The binder covers a strand-rich face of a WG repeat-containing protein from Sphingobacterium, where an oily, aromatic patch lies beside a cluster of acidic side chains. The binder is a minibinder of 78 residues. Both the structures and the judgements of binding below are a computer model's predictions; nothing has been measured at the bench.

Target sequence: MLCITACAQESAIITKNDRVKWIPYQTKNKQFVYVDSAFQKKLSQEFHWAQPFTSTGYALVANEKDQTGIINSEGEFIEHYSDTDLQLLDLKQLTLLMKRQEYEKKLPFWKWDWNILSSYIKKTATYVKLEIRVLESNQILLKKDIPYDENEYNLATYPLNDKHLILMGTCIC

Starting binder sequence: MEFPGIEAEIVADTEAEIAERAEKAVLRAIKENPELRDAGQVRIIVRKSDGSRTILIANIRYSKKRGRYQLNFWELPQ

Predicted starting complex, target first:
Amino acid sequence: MLCITACAQESAIITKNDRVKWIPYQTKNKQFVYVDSAFQKKLSQEFHWAQPFTSTGYALVANEKDQTGIINSEGEFIEHYSDTDLQLLDLKQLTLLMKRQEYEKKLPFWKWDWNILSSYIKKTATYVKLEIRVLESNQILLKKDIPYDENEYNLATYPLNDKHLILMGTCIC
Amino acid sequence: MEFPGIEAEIVADTEAEIAERAEKAVLRAIKENPELRDAGQVRIIVRKSDGSRTILIANIRYSKKRGRYQLNFWELPQ
């Protein structure tokens, strides 16, 4: 389980007067568009699925092919659609991006999973390329290849009021 | 602001209660409304014990790659 310090958590508690207040709204065509409080479209694009913008103006979107990408407030993709798992965490003054990509890694022979009774040999293992980055500065907070773990790392907030709860898996720092 | 579509109601006061009960309400809504099983939205009315109300929107996406739903909750702005 990876633990990332949330020391800026208290300093990141800010008012609801965030920069972008557009909302993802699903039209009758089952496509998401961004609208303001008067239901005026703010971007010409339509998405199969879309999250609200973070306080600093980034949004996670998805297409019909189960691919996710990230756009800025101008609708420009900063992460194009791909099969990479993407998550955003809104810390109010900055946005964290977590990228997670699974791959198979060939193992040296002394790490193969030998099952003499069944003649089964597993020569590969699933690994995860994990990156956590500050979008505003492009600062990489973590970049690591780790063995696959069914207990996923999650960046999560629950913005009920002016406070945010930051959950980084089971590790709280 | 009025969102067309499916609505659910929960009673909850704490953030933990809201998270738990909102998730359960969305899963029930998906079970009862097949149109939500690809991508959709559910409006959740949260009634608190002090008589106040807030409205959460649940954005729903099914990820075939991961074999599970991705839920995103956010508060409807004033």

The target's oily patch includes I23, P24, Y25, F32 and W49, with P52 on a neighboring loop. Its acidic side is formed by D66, D83, D85 and E152. The binder meets the first region with F3, P4 and P77 from its loops and W74 from strand 4. It meets the second with basic residues: R61 on strand 3, K65 and R66 on the following loop, and R68 on strand 4. Between them, Q41 and N59 use their side chains to hydrogen-bond to the target's backbone, which matters because exposed strand edges offer backbone groups that need partners.

Each trial below changes the parent sequence, meaning the best design so far. A replacement is carried forward only if it ranks better.

## Trial 1: I18L/N59S

Two replacements are made together. The binder's I18, on helix 1, has no steady contact with the target. N59, on strand 3, hydrogen-bonds through its side chain to the backbone of the target's A50.

The pair is predicted to be harmful, by a large margin, and the parent sequence stays as it was. The model finds no reliable placement for the variant, so there are no new contacts to read. Serine is shorter than asparagine and may not reach A50's backbone as well, but that is an inference, and the pair cannot show which replacement does the damage.

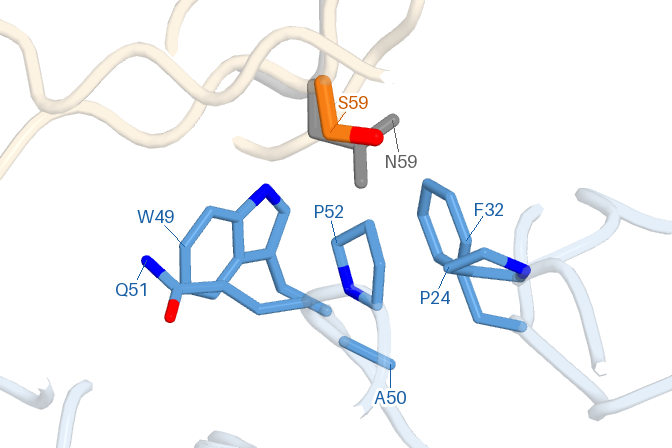
Close-up of N59S near the target's W49, A50 and Q51, with the old side chain in gray, the new one in orange and the target's residues in blue. Throughout, dashed lines are the polar contacts of just the one model drawn; only those that persist from model to model count as bonds in the text.

## Trial 2: P34K

P34 sits in a binder loop and has no steady contact with the target. The replacement puts a long, charged, flexible side chain where a rigid proline was.

This variant ranks far worse than the parent sequence, which is kept. Its position on the target can no longer be predicted with confidence. No lost contact explains this, since P34 makes none. One possible reason is that proline helps hold the loop's shape, an effect that would act through the binder's own fold.

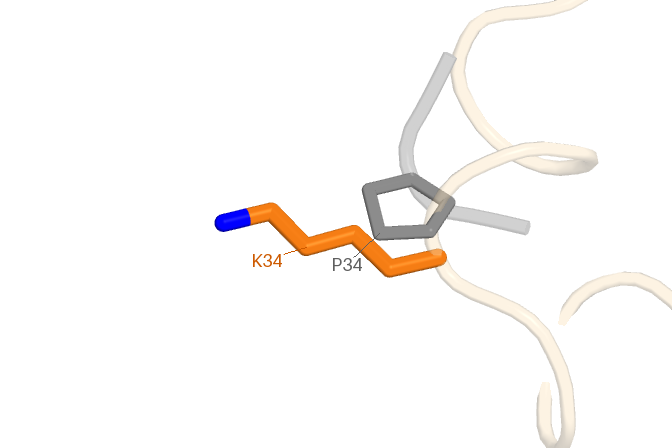
Close-up of P34K, where no target residue is close enough to be drawn.

## Trial 3: Q41V

Q41, on strand 2, is a busy residue. Its side chain hydrogen-bonds to the backbone of the target's P24 and Q26, and it also lies against Q26 and F32. Valine is oily and similar in breadth, but shorter.

The replacement is predicted to be strongly harmful, so Q41 stays. The model gives no dependable pose for the valine version. The likely reason is polarity: valine's side chain cannot form hydrogen bonds, so the target's backbone groups at P24 and Q26 would lose their partner.

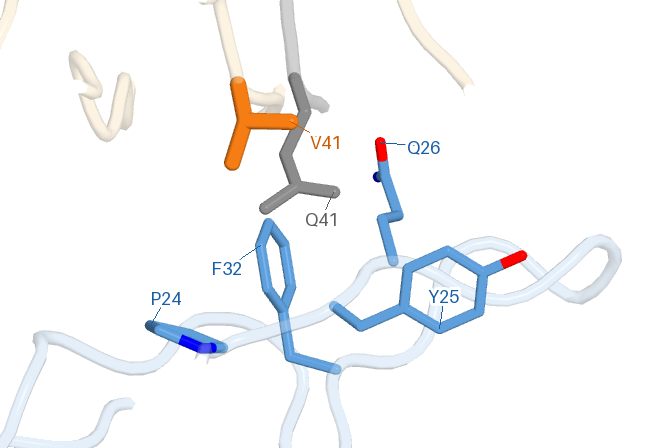
Close-up of Q41V beside the target's P24, Y25, Q26 and F32.

## Trial 4: K65L

K65 lies in the loop after strand 3, facing the acidic side of the target. Its backbone hydrogen-bonds to D66, and its side chain hydrogen-bonds to the backbone of D83. Leucine removes the positive charge.

The replacement is predicted to be harmless: it ranks about level with the parent sequence, and is not carried forward. L65 rests against the target's D85, while the binder's R66 and R68 both lose their salt bridges with E152. A level result despite those losses suggests that no single charged contact here is decisive, at least in the model.

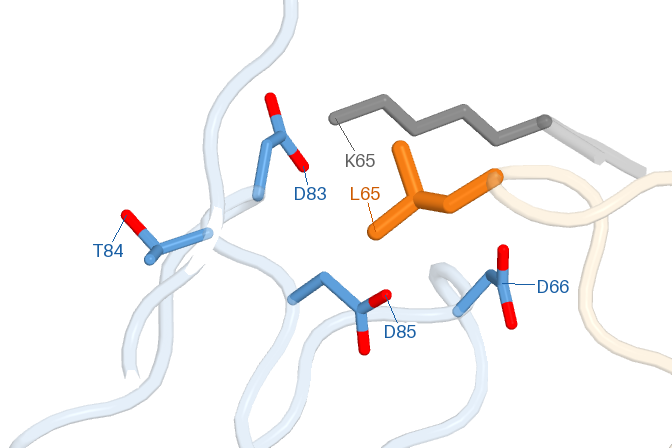
Close-up of K65L beside the target's D66, D83, T84 and D85.

## Trial 5: R43K

R43 is on strand 2 and has no steady contact with the target. Lysine keeps the positive charge on a differently shaped side chain.

This one ranks better, and R43K joins the parent sequence. K43 does not touch the target either. Elsewhere, A39 no longer lies against W49, and R66 loses its salt bridge with E152, so the listed contacts do not explain the gain.

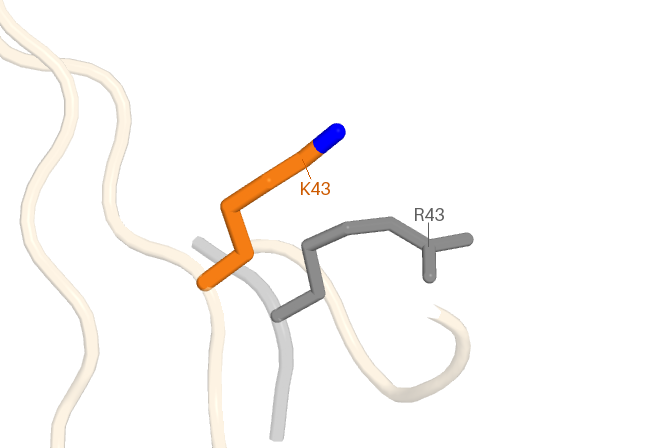
Close-up of R43K, where no target residue is close enough to be drawn.

## Trial 6: R61Q/K65I

Both replacements remove a positive charge facing the target's acidic side. R61, on strand 3, lies against W49 and A62 and forms a salt bridge with D66. K65 contacts D66 through its backbone and side chain, and its side chain hydrogen-bonds to the backbone of D83.

Together they are predicted to be very harmful, and neither is kept. The model cannot place the variant with confidence. Glutamine is neutral, so it cannot replace R61's salt bridge with D66, which may contribute. The pair does not separate the two effects, though K65L alone was harmless.

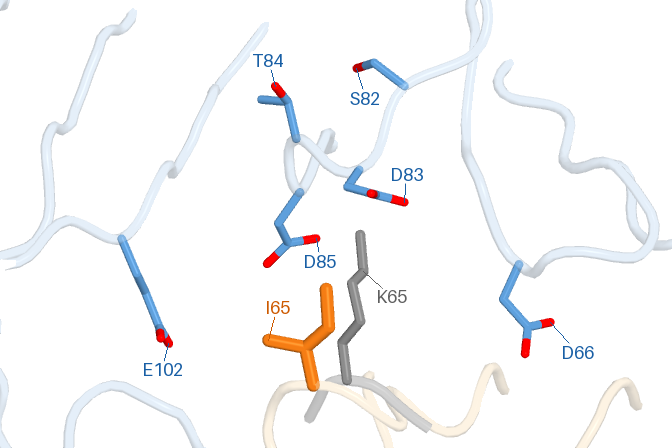
Close-up of K65I beside target residues including D66, D83, D85 and E102.

## Trial 7: F73W

F73, on strand 4, lies against the target's Y158, one aromatic ring near another. Tryptophan is also aromatic, but larger.

The variant ranks far worse, and F73 remains. W73 has no steady contact with the target, so the contact with Y158 is gone. The larger side chain may simply not fit in the space phenylalanine uses.

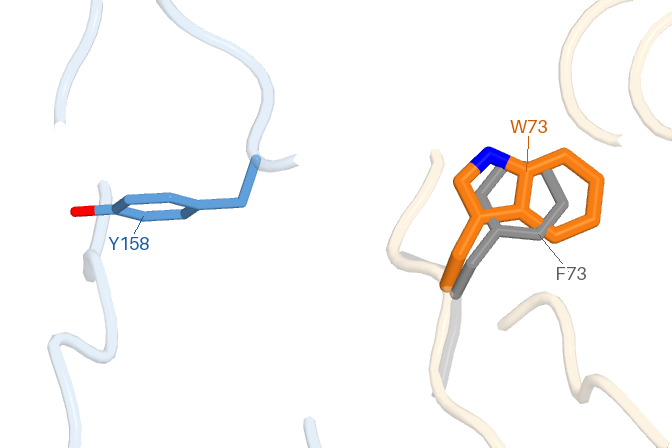
Close-up of F73W beside the target's Y158.

## Trial 8: F73N

The same F73, still against Y158, is now replaced by asparagine, which is smaller and polar.

Again the prediction is strongly harmful, and the parent sequence is unchanged. N73 makes no steady contact with the target. Q41 gains a backbone hydrogen bond to Q26, while S63 loses its hydrogen bond to D66. Asparagine offers no aromatic ring to set against Y158, a plausible reason for the drop.

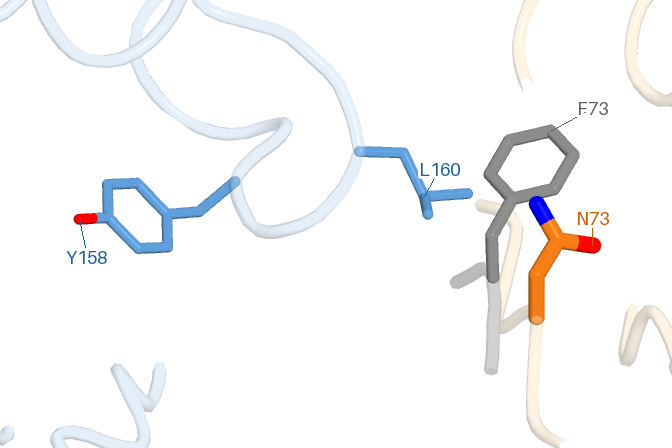
Close-up of F73N beside the target's Y158 and L160.

## Trial 9: Y62V/L71V

Two residues with only slight contacts are trimmed together. Y62, on strand 3, grazes the target's D66; L71, on strand 4, grazes A156 and T157.

The pair ranks far worse, so both originals are kept. V62 still brushes D66, but V71 has no steady contact, and the whole binder shifts on the target. A39 gains contact with W49 as R61 loses A62. These small changes do not account for so large a drop, and the trial cannot say which replacement matters more.

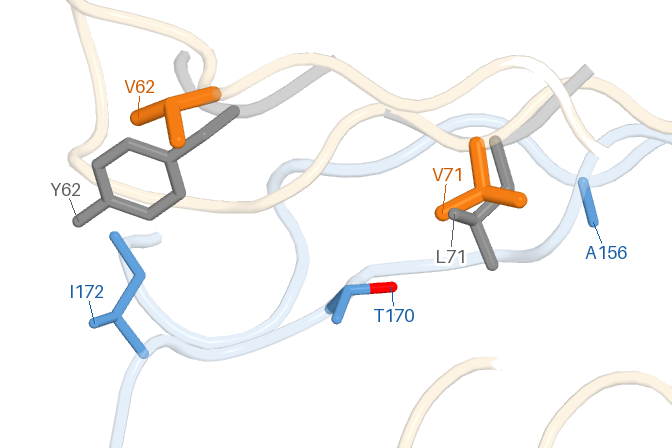
Close-up of L71V and Y62V, with the target's A156, T170 and I172 drawn.

## Trial 10: W74E

W74, on strand 4, covers the target's I23, P24 and P52, a distinctly oily spot. Glutamate brings a negative charge to it.

The replacement is predicted to be harmful by a wide margin, and W74 stays. No trustworthy pose emerges. The probable reason is a mismatch of polarity: a charged side chain gains little from isoleucine and proline, and loses favorable surroundings in water when buried against them.

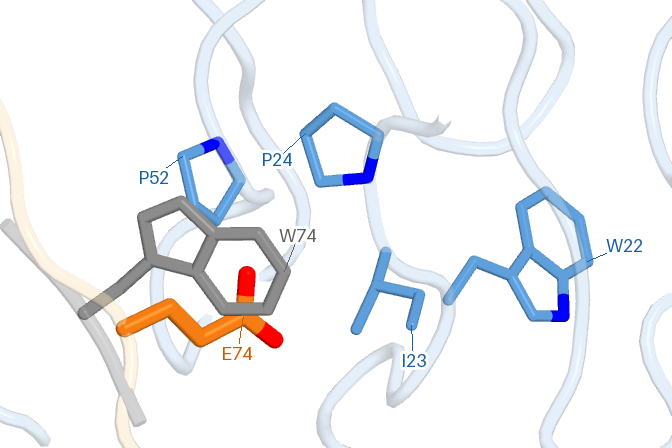
Close-up of W74E beside the target's W22, I23, P24 and P52.

## Trial 11: W74F

The same W74, over I23, P24 and P52, is now replaced by phenylalanine, a smaller aromatic residue.

F74 ranks better than W74 and is carried forward alongside R43K. It keeps all three contacts, though the binder shifts on the target. A39 regains contact with W49, and S63 loses its hydrogen bond to D66. Phenylalanine preserves the oily, aromatic character this spot seems to favor, and its smaller size may sit more easily there.

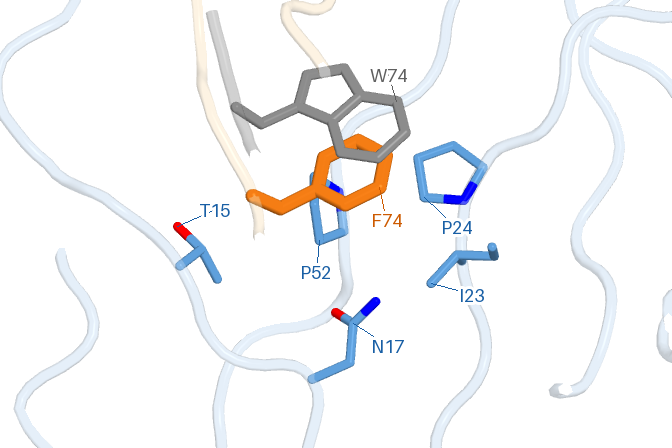
Close-up of W74F beside target residues including I23, P24 and P52.

## Trial 12: K65Y/Q70R

K65 now forms a salt bridge with D83 as well as hydrogen bonds to D66. Q70, on strand 4, lies against W49. One replacement removes a positive charge, and the other adds one.

The pair is predicted to be strongly harmful, and neither change is kept. Y65 only skims D66. R70 forms a salt bridge with D85 but no longer lies against W49, and R61 loses A62. Since K65L was harmless, losing lysine's charge is not a sufficient explanation by itself; giving up the cover on W49 may contribute, but the pair leaves this open.

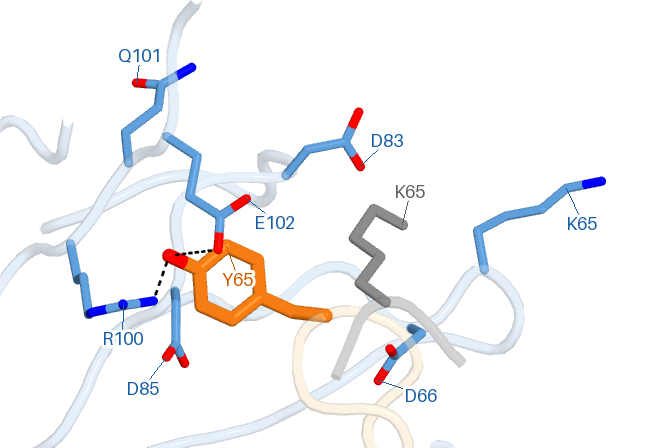
Close-up of K65Y beside target residues including D66, D83, D85 and R100.

## Trial 13: R61I/Y69F

R61 still lies against W49 and A62 and pairs with D66. Y69, on strand 4, just brushes the target's E10. Isoleucine removes R61's charge, while phenylalanine removes only Y69's hydroxyl group.

This combination ranks far worse, leaving the parent sequence in place. The model offers no reliable pose. Isoleucine cannot form a salt bridge with D66, so losing that charge pairing is a reasonable suspect, as it was for R61Q. In both trials, however, a second replacement came along.

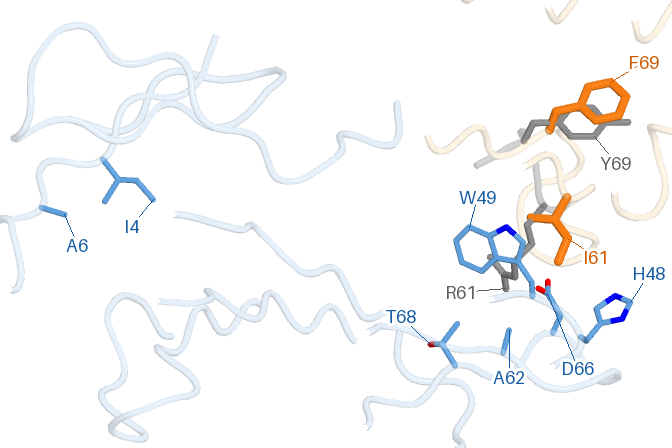
Close-up of R61I and Y69F, with target residues including W49, A62 and D66 drawn.

## Trial 14: F73I

In the current parent sequence, F73 forms a backbone-to-backbone hydrogen bond with the target's T15. Isoleucine is oily but not aromatic.

The replacement ranks worse, though the drop is smaller than for F73W or F73N, and F73 is retained. I73 only grazes Y158, the bond with T15 is gone, and the pose shifts. L76 gains contact with I23, and P77 with K21, yet these do not compensate. Isoleucine keeps the oiliness but not the ring, which may explain a milder loss.

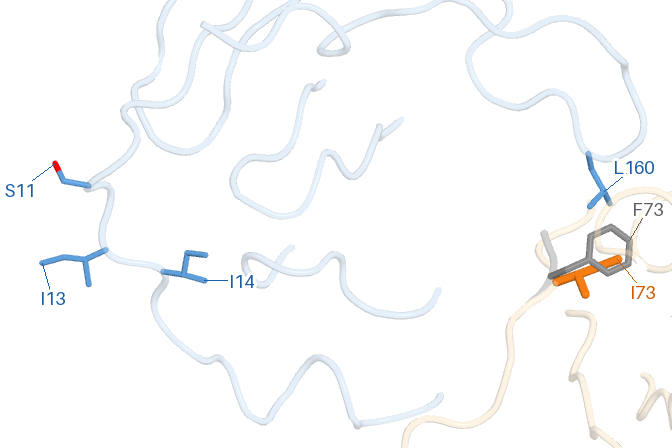
Close-up of F73I beside the target's S11, I13, I14 and L160.

## Trial 15: Q70I/N72A

Two polar residues on strand 4 become nonpolar. Q70 lies against W49, and N72 lies against Q51.

The pair is predicted to be helpful, and both replacements enter the parent sequence. I70 keeps W49, while A72 touches both W49 and Q51. N59 gains a side-chain hydrogen bond to P24's backbone and contact with F32, and Q41 gains a backbone bond to Q26. There are losses too: A39 leaves W49, and I60 loses its backbone bond to it. Nonpolar side chains plausibly suit the broad, oily W49 better, but the two contributions cannot be separated.

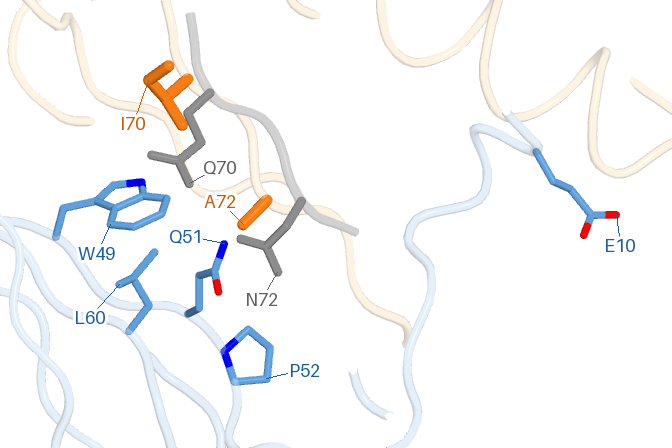
Close-up of N72A and Q70I beside target residues including W49, Q51 and P52.

## Trial 16: A39I

A39, on strand 2, makes a backbone hydrogen bond to Q26 and lies against H48. Isoleucine is much bulkier.

The variant ranks worse, so alanine stays. I39 actually touches more of the target, reaching F32, H48 and W49, but its backbone now bonds to K30 instead of Q26. The extra bulk may disturb how this strand sits. More contact is not automatically a better predicted interface.

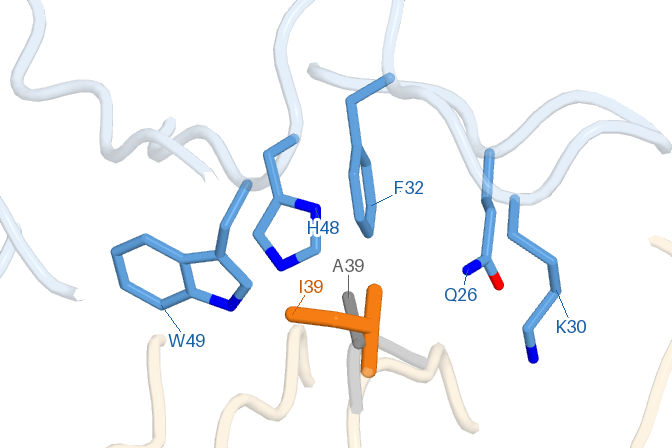
Close-up of A39I beside the target's Q26, K30, F32, H48 and W49.

## Trial 17: E15D

E15, on helix 1, has no steady contact with the target. Aspartate keeps the negative charge on a shorter side chain.

The replacement is predicted to be very harmful, and it is not adopted. The model loses confidence in where the binder sits. The contacts do not explain why so modest a change costs so much.

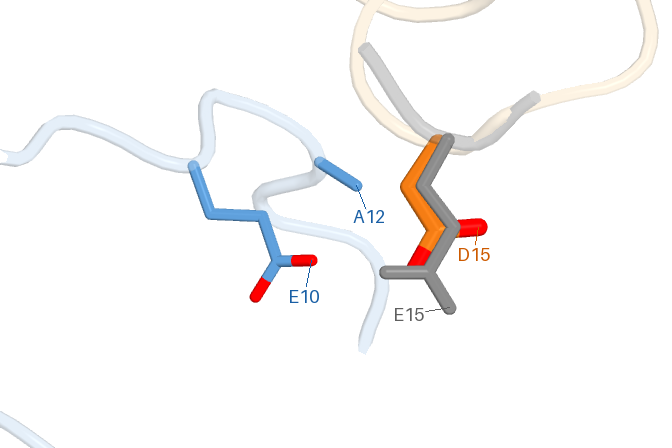
Close-up of E15D, laid onto the earlier design's pose, with the target's E10 and A12 drawn.

## The final design

The best design carries R43K, W74F, Q70I and N72A, and ranks far better than the start.

Final binder sequence: MEFPGIEAEIVADTEAEIAERAEKAVLRAIKENPELRDAGQVKIIVRKSDGSRTILIANIRYSKKRGRYILAFFELPQ

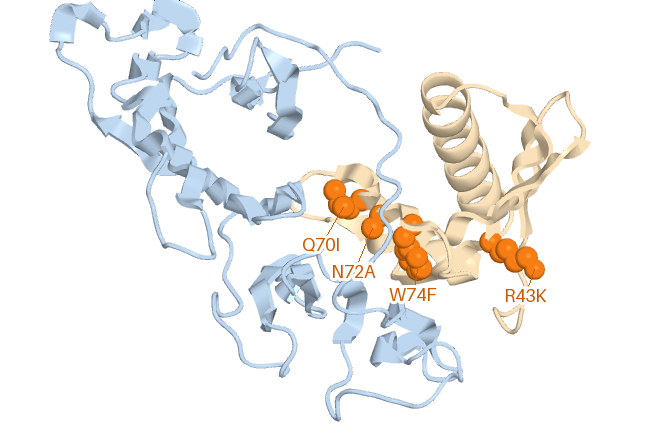
The whole final complex, with the target in pale blue, the binder in pale orange and the side chains that differ from the start as orange spheres.

## What this target wants from a binder

The predictions favor an oily strand 4 over the target's oily patch. Position 74 wants an aromatic side chain over I23, P24 and P52: phenylalanine ranks above tryptophan, and glutamate fails badly. Position 73 favors phenylalanine over everything tried there, whether larger, polar or merely oily. Positions 70 and 72, near W49, do well as isoleucine and alanine, though only as a pair.

Strand 2 and strand 3 need side chains that can bond to the target's backbone. Glutamine at 41 looks important, since valine is strongly disfavored. Asparagine at 59 is worth keeping, though its only test included a second change. Position 39 favors small alanine over isoleucine.

Facing D66, D83, D85 and E152, the predictions favor positive charge. Arginine at 61 is the safest choice, with the caution that both of its replacements were tested in pairs. Position 65 is more forgiving, as leucine alone is harmless there.

Avoid placing charge on the oily patch, adding bulk on strand 2 for the sake of contact, or assuming that residues away from the target are free to change. P34K and E15D are both strongly disfavored without touching it, while R43K helps from a similar distance.